User: What surface does this 69-residue minibinder cover on its target, a bacterial GRAM domain-containing protein?

Target: MKTPFQIDERLIKQGGANLQRGIETVGGQLYLTNQRLVFESHRLNVQTGAVIIPISKIVSVKACWTKFLNIIPLLPNSISVSTSDNQIYALVVFNRNEWLSAITAQRG

Starting binder: QFSDEEEFAAFMFQIMVQRIYRALKRGDRERARRIYEMFREYLQARGLEEFEEIFERIFDFVMEYVRRQ

The two are predicted to dock like this:
């Protein structure tokens, strides 16, 4: 993870992911720590392209369908992360139930 | 509830659809068709018939969607 770790932060899980950004998707790496959910784009510098979500700000995580153009469902292999500031992040991941379980476990 | 092969195919599915869309938006229909055929052949070789059927329908939809734009 290129994003600097915080004090007492440790890596729990990582993997390839695609972040839905409007009608485009951005390929990158998703990291779960004991403190944060972090997405780092393959194409951007960490400081300008990273999505950093403190676990304390996650309101819900749930399974959702991967969509094309935010309209047409493709396959049921995404997760949806909702935050307390009303942001919703849709991410295509591998083995999404593992991600859902891991994130839920860190939320306490 | 995907096997390991299905997980990889499902992950690549969105990527392939997006690459096809981008090619069509540029007017490069030959590239769009090559990407479609390459991934369709991959799915067929792995015996992923339902993925192949879905991919064909999505390809037809994307072709028509871009044509009307």
């Amino acid at each position: 993870m290129k994003t600097p770790f915080q004090i007492d932060e440790r890596l729990i899980k990582q993997g390839g992911a695609n972040l839905q950004r409007g009608i485009e998707t951005v390929g990158g790496q998703l990291y779960l720590t004991n403190q944060r959910l972090v997405f780092e784009s393959h194409r951007l510098n960490v400081q300008t392209g990273a999505v950093i979500i403190p676990i304390s700000k996650i309101v819900s995580v749930k399974a959702c369908w991967t969509k094309f153009l935010n309209i047409i469902p493709l396959l049921p292999n995404s997760i949806s992360v909702s935050t307390s500031d009303n942001q919703i992040y849709a991410l295509v991941v591998f083995n999404r139930n593992e991600w859902l379980s891991a994130i839920t476990a860190q939320r306490g | 509830q995907f096997s390991d092969e299905e997980e990889f195919a499902a992950f690549m599915f969105q990527i392939m659809v997006q690459r096809i869309y981008r090619a069509l938006k540029r007017g490069d229909r030959e590239r769009a068709r090559r990407i479609y055929e390459m991934f369709r052949e991959y799915l067929q070789a792995r015996g992923l018939e339902e993925f192949e059927e879905i991919f064909e329908r999505i390809f037809d939809f994307v072709m028509e969607y871009v044509r009307r734009q």

Expert: It covers strands and loops, including a hydrophobic stretch from Phe68 to Leu75 and a patch around Gly16, Ala17, Val92 and Phe94. Binder helix 1 reaches both, while helix 3 lies along the hydrophobic stretch. All structures and outcomes here are predictions, untested by experiment. Each round is compared with the reference, the best design so far.

User: Characterise the effect of the binder swap I54W.

Expert: Favourable: predicted binding improves. Ile54 in helix 3 only grazes target Leu74 and Leu75, whereas tryptophan hydrogen-bonds to the Leu74 backbone, which probably explains the gain. I54W enters the reference.

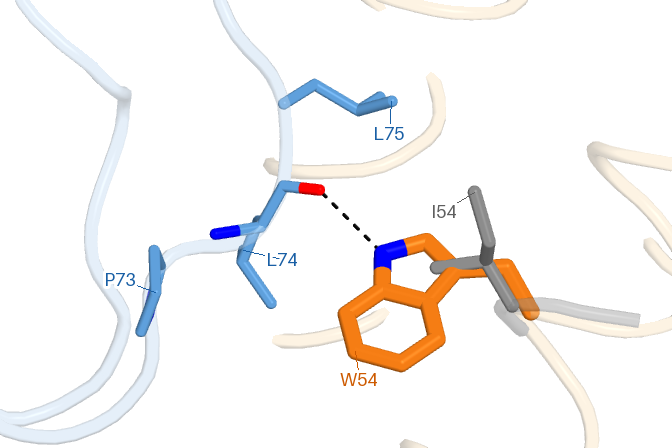
I54W, with the old side chain gray, the new one orange, and target Pro73, Leu74 and Leu75 blue. The close-ups each come from a single predicted structure, whose polar contacts are dashed; the text follows the consensus of the predictions, so the two can differ.

User: What happens to binding with E7D?

Expert: Predicted binding decreases, so Glu7 stays in helix 1. Aspartate keeps the hydrogen bond to the target's Asn95 backbone but rests against Phe94 instead of Asn95. Its shorter reach may make that bond less comfortable.

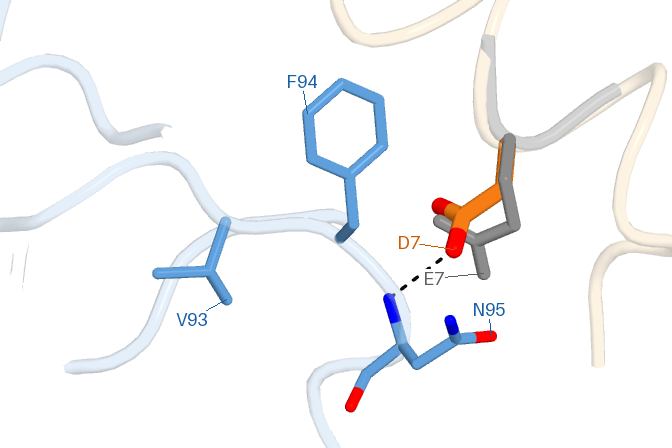
E7D beside target Val93, Phe94 and Asn95.

User: Does the binder attach better after F11M?

Expert: No, it is predicted to attach far less well. Phe11 in helix 1 spans target Gly16 to Asn18 and Val92 to Phe94. Methionine keeps only the latter group, and binder Ala10 loses its backbone hydrogen bond to target Asn77, although binder Tyr65 gains target Ile71. A flexible chain seems a poor substitute for the broad ring.

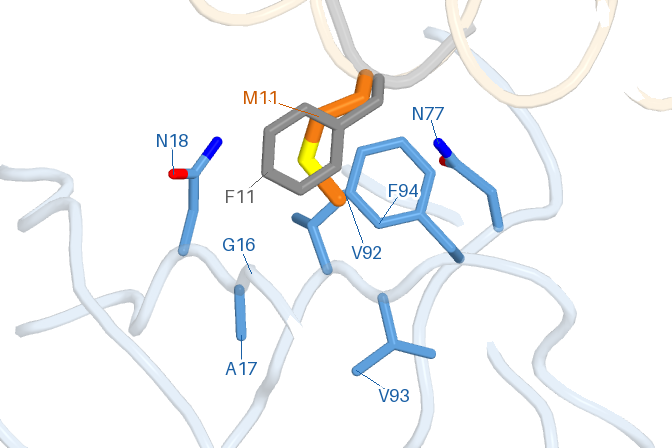
F11M among target Gly16 to Asn18, Asn77 and Val92 to Phe94.

User: How would you characterise F8V with W54N?

Expert: Favourable: modelled binding improves, and both swaps join the reference. Position 8 in helix 1 just brushes target Phe94 either way. Asn54 keeps the bond to the target's Leu74 backbone with much less bulk. Binder Ile58 gains target Ile72, while binder Phe11 loses target Val93. Neither swap can be credited alone.

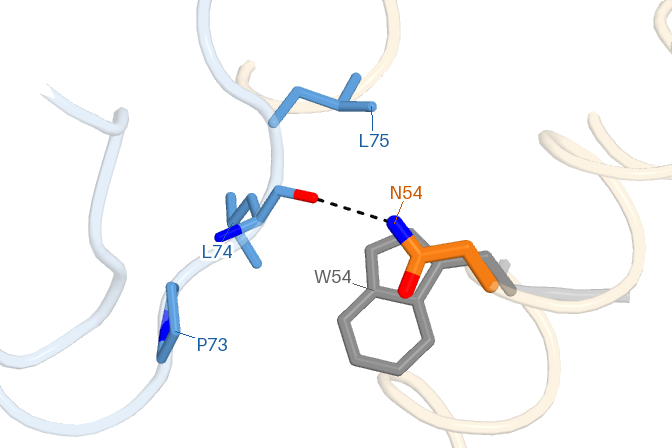
W54N beside target Pro73, Leu74 and Leu75.

User: What happens if Y21N is introduced?

Expert: Predicted binding decreases sharply. Tyr21 in helix 1 lies against target Phe68 and Leu69, and the variant cannot be placed reliably. Small, polar asparagine probably cannot cover those greasy side chains.

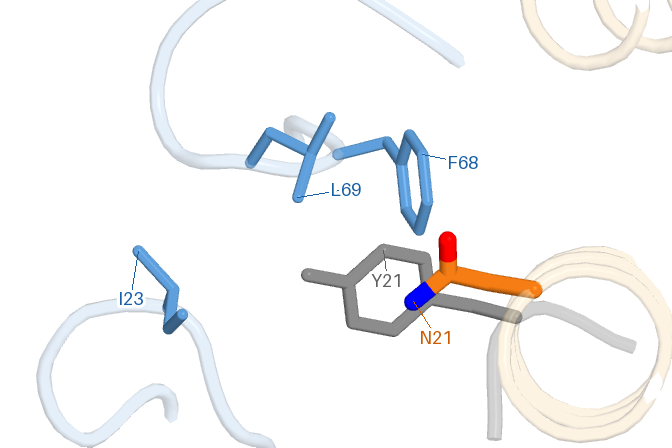
Y21N with target Ile23, Phe68 and Leu69.

User: Is attachment better after F11L?

Expert: No, it is expected to be much weaker. Leucine retains target Val92 and Phe94 but leaves Gly16 and Ala17. Target Asn18 gains a hydrogen bond from the leucine's backbone and a contact with binder Ile15. However, binder Phe2 loses target Pro76, and binder Ala10 its bond to target Asn77. Hydrophobicity alone appears insufficient here.

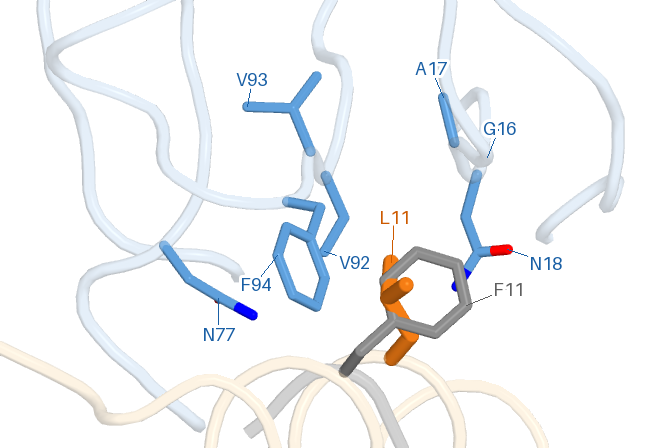
F11L among target Gly16 to Asn18, Asn77 and Val92 to Phe94.

User: Characterise E7L together with F13I.

Expert: Unfavourable: predicted binding suffers greatly, with no dependable pose. In the reference, Glu7 touches target Phe94 and bonds to the Asn95 backbone, while helix 1's Phe13 covers target Leu74 and Leu75. Leucine's side chain cannot hydrogen-bond and isoleucine lacks the ring, so either swap could be responsible.

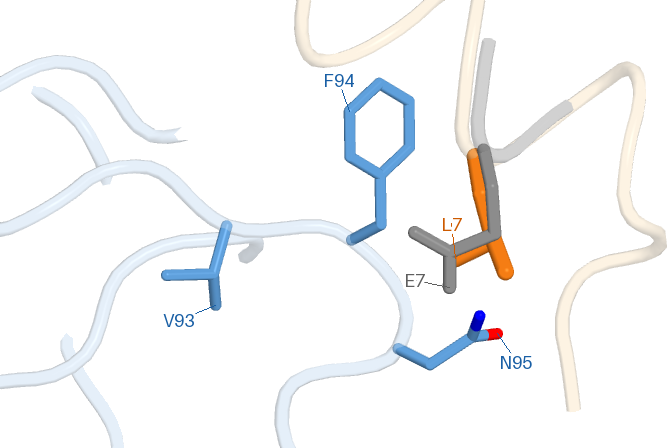
E7L laid onto the reference pose, beside target Val93, Phe94 and Asn95.

User: What do F11V and V17T do to binding?

Expert: Computed binding decreases steeply. Val11 reaches only target Phe94, and binder Ala10 loses its bond to target Asn77. Position 17 in helix 1 touches target Phe68 before and after. That points toward position 11, though the pair does not isolate it.

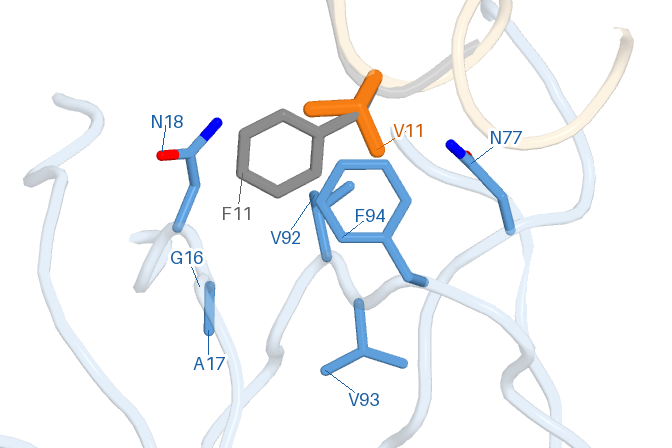
F11V among target Gly16 to Asn18, Asn77 and Val92 to Phe94.

User: Does F2M make the binder attach better?

Expert: No, it is predicted to attach less well. Phe2, in a binder loop, rests on target Pro76, while methionine merely skims target Asn77. Aromatic rings stack well on proline, which may be what is lost.

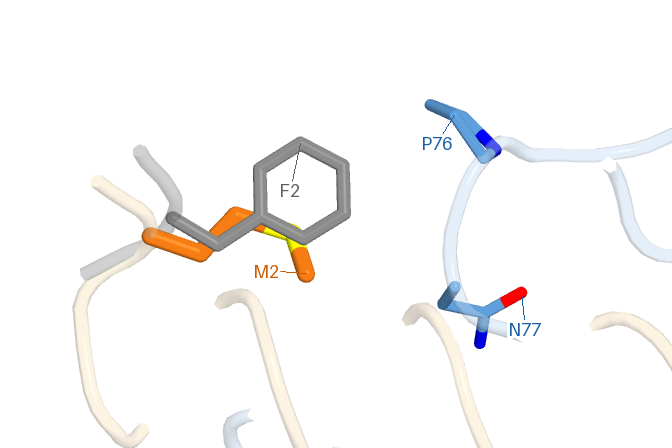
F2M near target Pro76 and Asn77.

User: What is the effect of A10V with Y65F?

Expert: Unfavourable: modelled binding suffers badly, and the placement is uncertain. In the reference, Ala10's backbone bonds to target Asn77, and helix 3's Tyr65 meets target Leu69. Valine might crowd that close approach, or the tyrosine hydroxyl might matter; these cannot be separated.

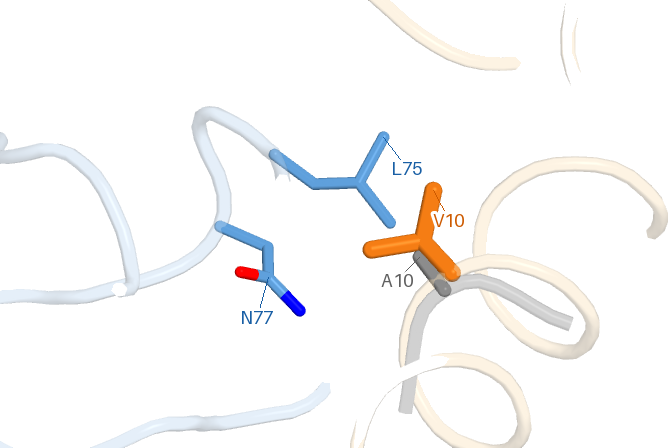
A10V near target Leu75 and Asn77.

User: What happens to binding with Q18M?

Expert: Predicted binding increases, and Q18M is carried forward. In the reference, Gln18 of helix 1 only brushes target Ile23 to Thr25 and Phe68. Methionine settles against Phe68, as binder Phe61 and Tyr65 now do too, and binder Phe11 regains target Val93. A nonpolar chain plausibly completes a hydrophobic cluster around the target's ring.

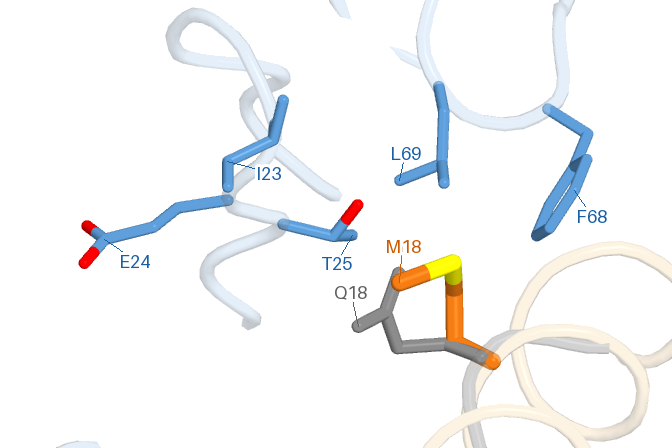
Q18M with target Ile23 to Thr25, Phe68 and Leu69.

User: On this reference, does Y21N improve attachment?

Expert: No, predicted attachment is again far poorer, without a trustworthy pose. Met18 apparently cannot make up for tyrosine's cover of target Phe68 and Leu69.

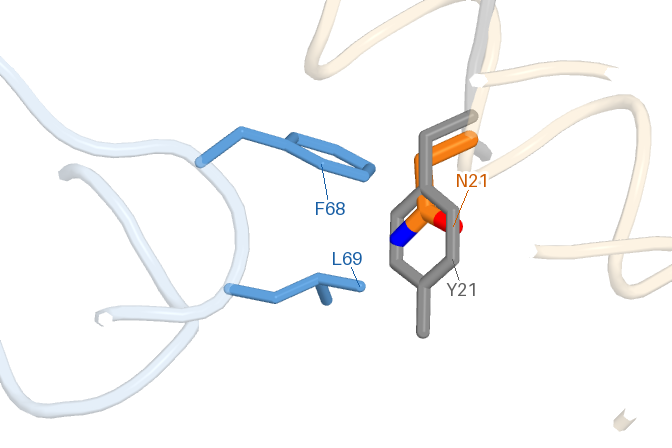
Y21N beside target Phe68 and Leu69.

User: Characterise F13M combined with Y21M.

Expert: Unfavourable: computed binding suffers heavily, and no reliable arrangement emerges. The swaps remove one ring from target Leu74 and Leu75 and another from Phe68 and Leu69. Methionine is still hydrophobic, so shape may matter at one or both sites.

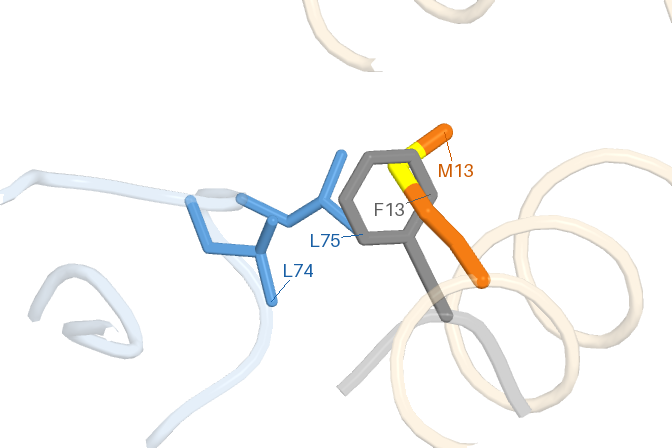
F13M beside target Leu74 and Leu75.

User: What happens with F11Q and I58W?

Expert: Predicted binding drops sharply. Gln11 holds only target Phe94. In helix 3, Trp58 keeps target Leu74 and trades Ile72 for Phe68. Binder Ala10 loses its hydrogen bond to target Asn77, and binder Gln14 those to target Asn18 and Thr25. Losing Phe11 could suffice, leaving tryptophan's share unknown.

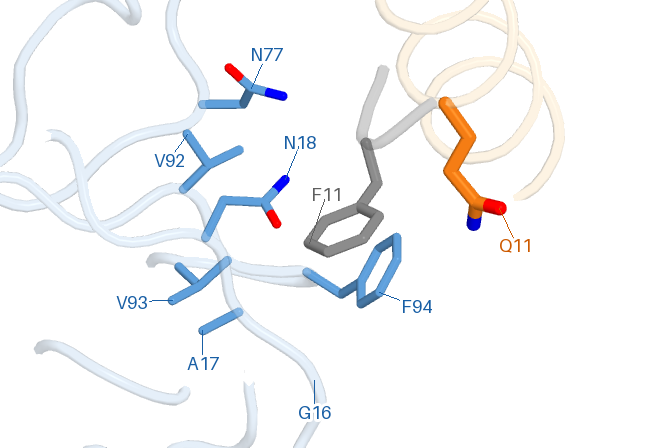
F11Q among target Gly16 to Asn18, Asn77 and Val92 to Phe94.

User: Does the binder attach better with F11I?

Expert: No, it is modelled as attaching far less well. Isoleucine keeps target Phe94 but loses Gly16, Ala17, Val92 and Val93. Binder Ala10's bond disappears again, and binder Gln14 loses its bond to target Thr25 and its contact with Thr66. The ring may seat helix 1 so that neighbouring bonds can form.

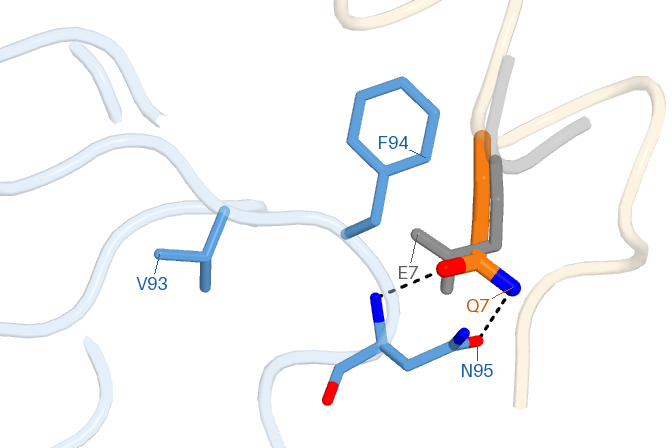
F11I among target Gly16 to Asn18, Asn77 and Val92 to Phe94.

User: Characterise E7Q with F51Y.

Expert: Unfavourable: predicted binding suffers greatly, and the pose is unresolved. Glutamine removes Glu7's charge beside the target's Asn95 backbone, while tyrosine adds a hydroxyl where helix 3's Phe51 meets target Leu75. The contacts cannot show which matters.

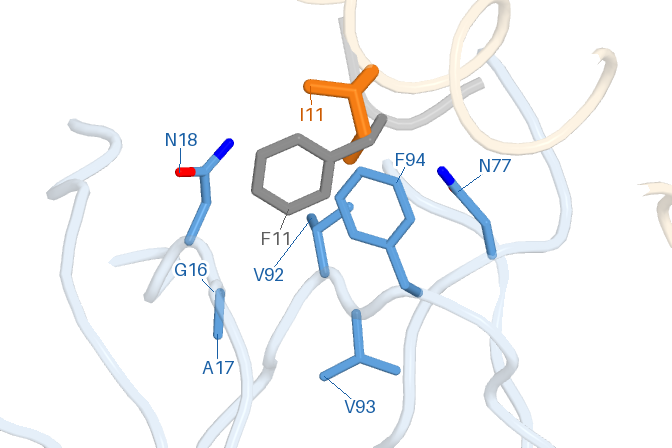
E7Q beside target Val93, Phe94 and Asn95.

User: What does Q14H do to binding?

Expert: Predicted binding stays about level, so Gln14 remains in helix 1. It hydrogen-bonds to target Asn18 and Thr25 and touches Thr25, Thr66 and Leu74. Histidine forgoes the bonds and nestles against target Gln20, Thr25, Thr66 and Val92, perhaps an even trade.

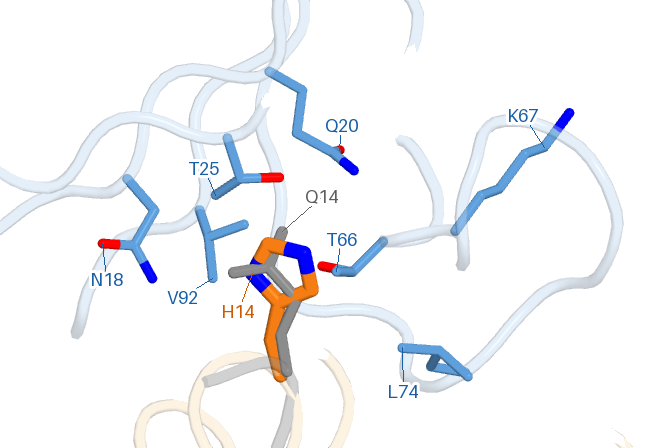
Q14H among target Asn18, Gln20, Thr25, Thr66, Leu74 and Val92.

User: Which design is best overall?

Expert: The one carrying F8V, Q18M and I54N, predicted to bind far better than the start, with a confidently modelled interface.

Its sequence: QFSDEEEVAAFMFQIMVMRIYRALKRGDRERARRIYEMFREYLQARGLEEFEENFERIFDFVMEYVRRQ

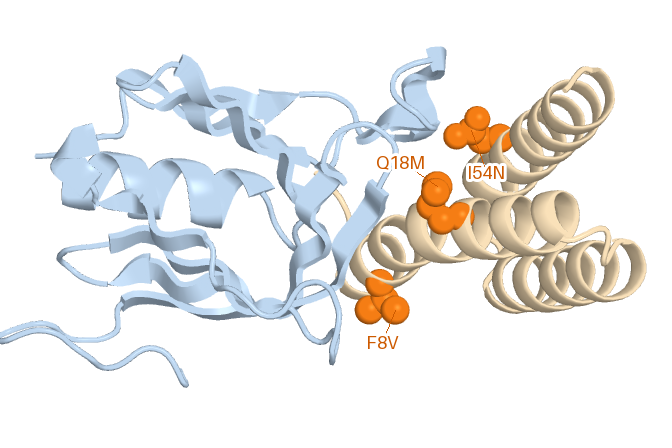
The whole complex, target pale blue and binder pale orange, with side chains that differ from the start as orange spheres.

User: What does this target want from a binder?

Expert: The predictions favor phenylalanine at binder position 11, spread over target Gly16, Ala17 and Val92 to Phe94. They favor hydrophobic cover of target Phe68 by binder Val17, Met18, Tyr21, Phe61, Val62 and Tyr65, with binder Phe13, Phe51 and Ile58 along target Leu74 and Leu75, and a ring at position 2 against target Pro76. Polar side chains suit places where they reach the target's backbone: Glu7 to Asn95, and Asn54 to Leu74. Position 14 accepts glutamine or histidine. The predictions argue against non-aromatic residues at 11, asparagine at 21, methionine at 2 and shortening Glu7.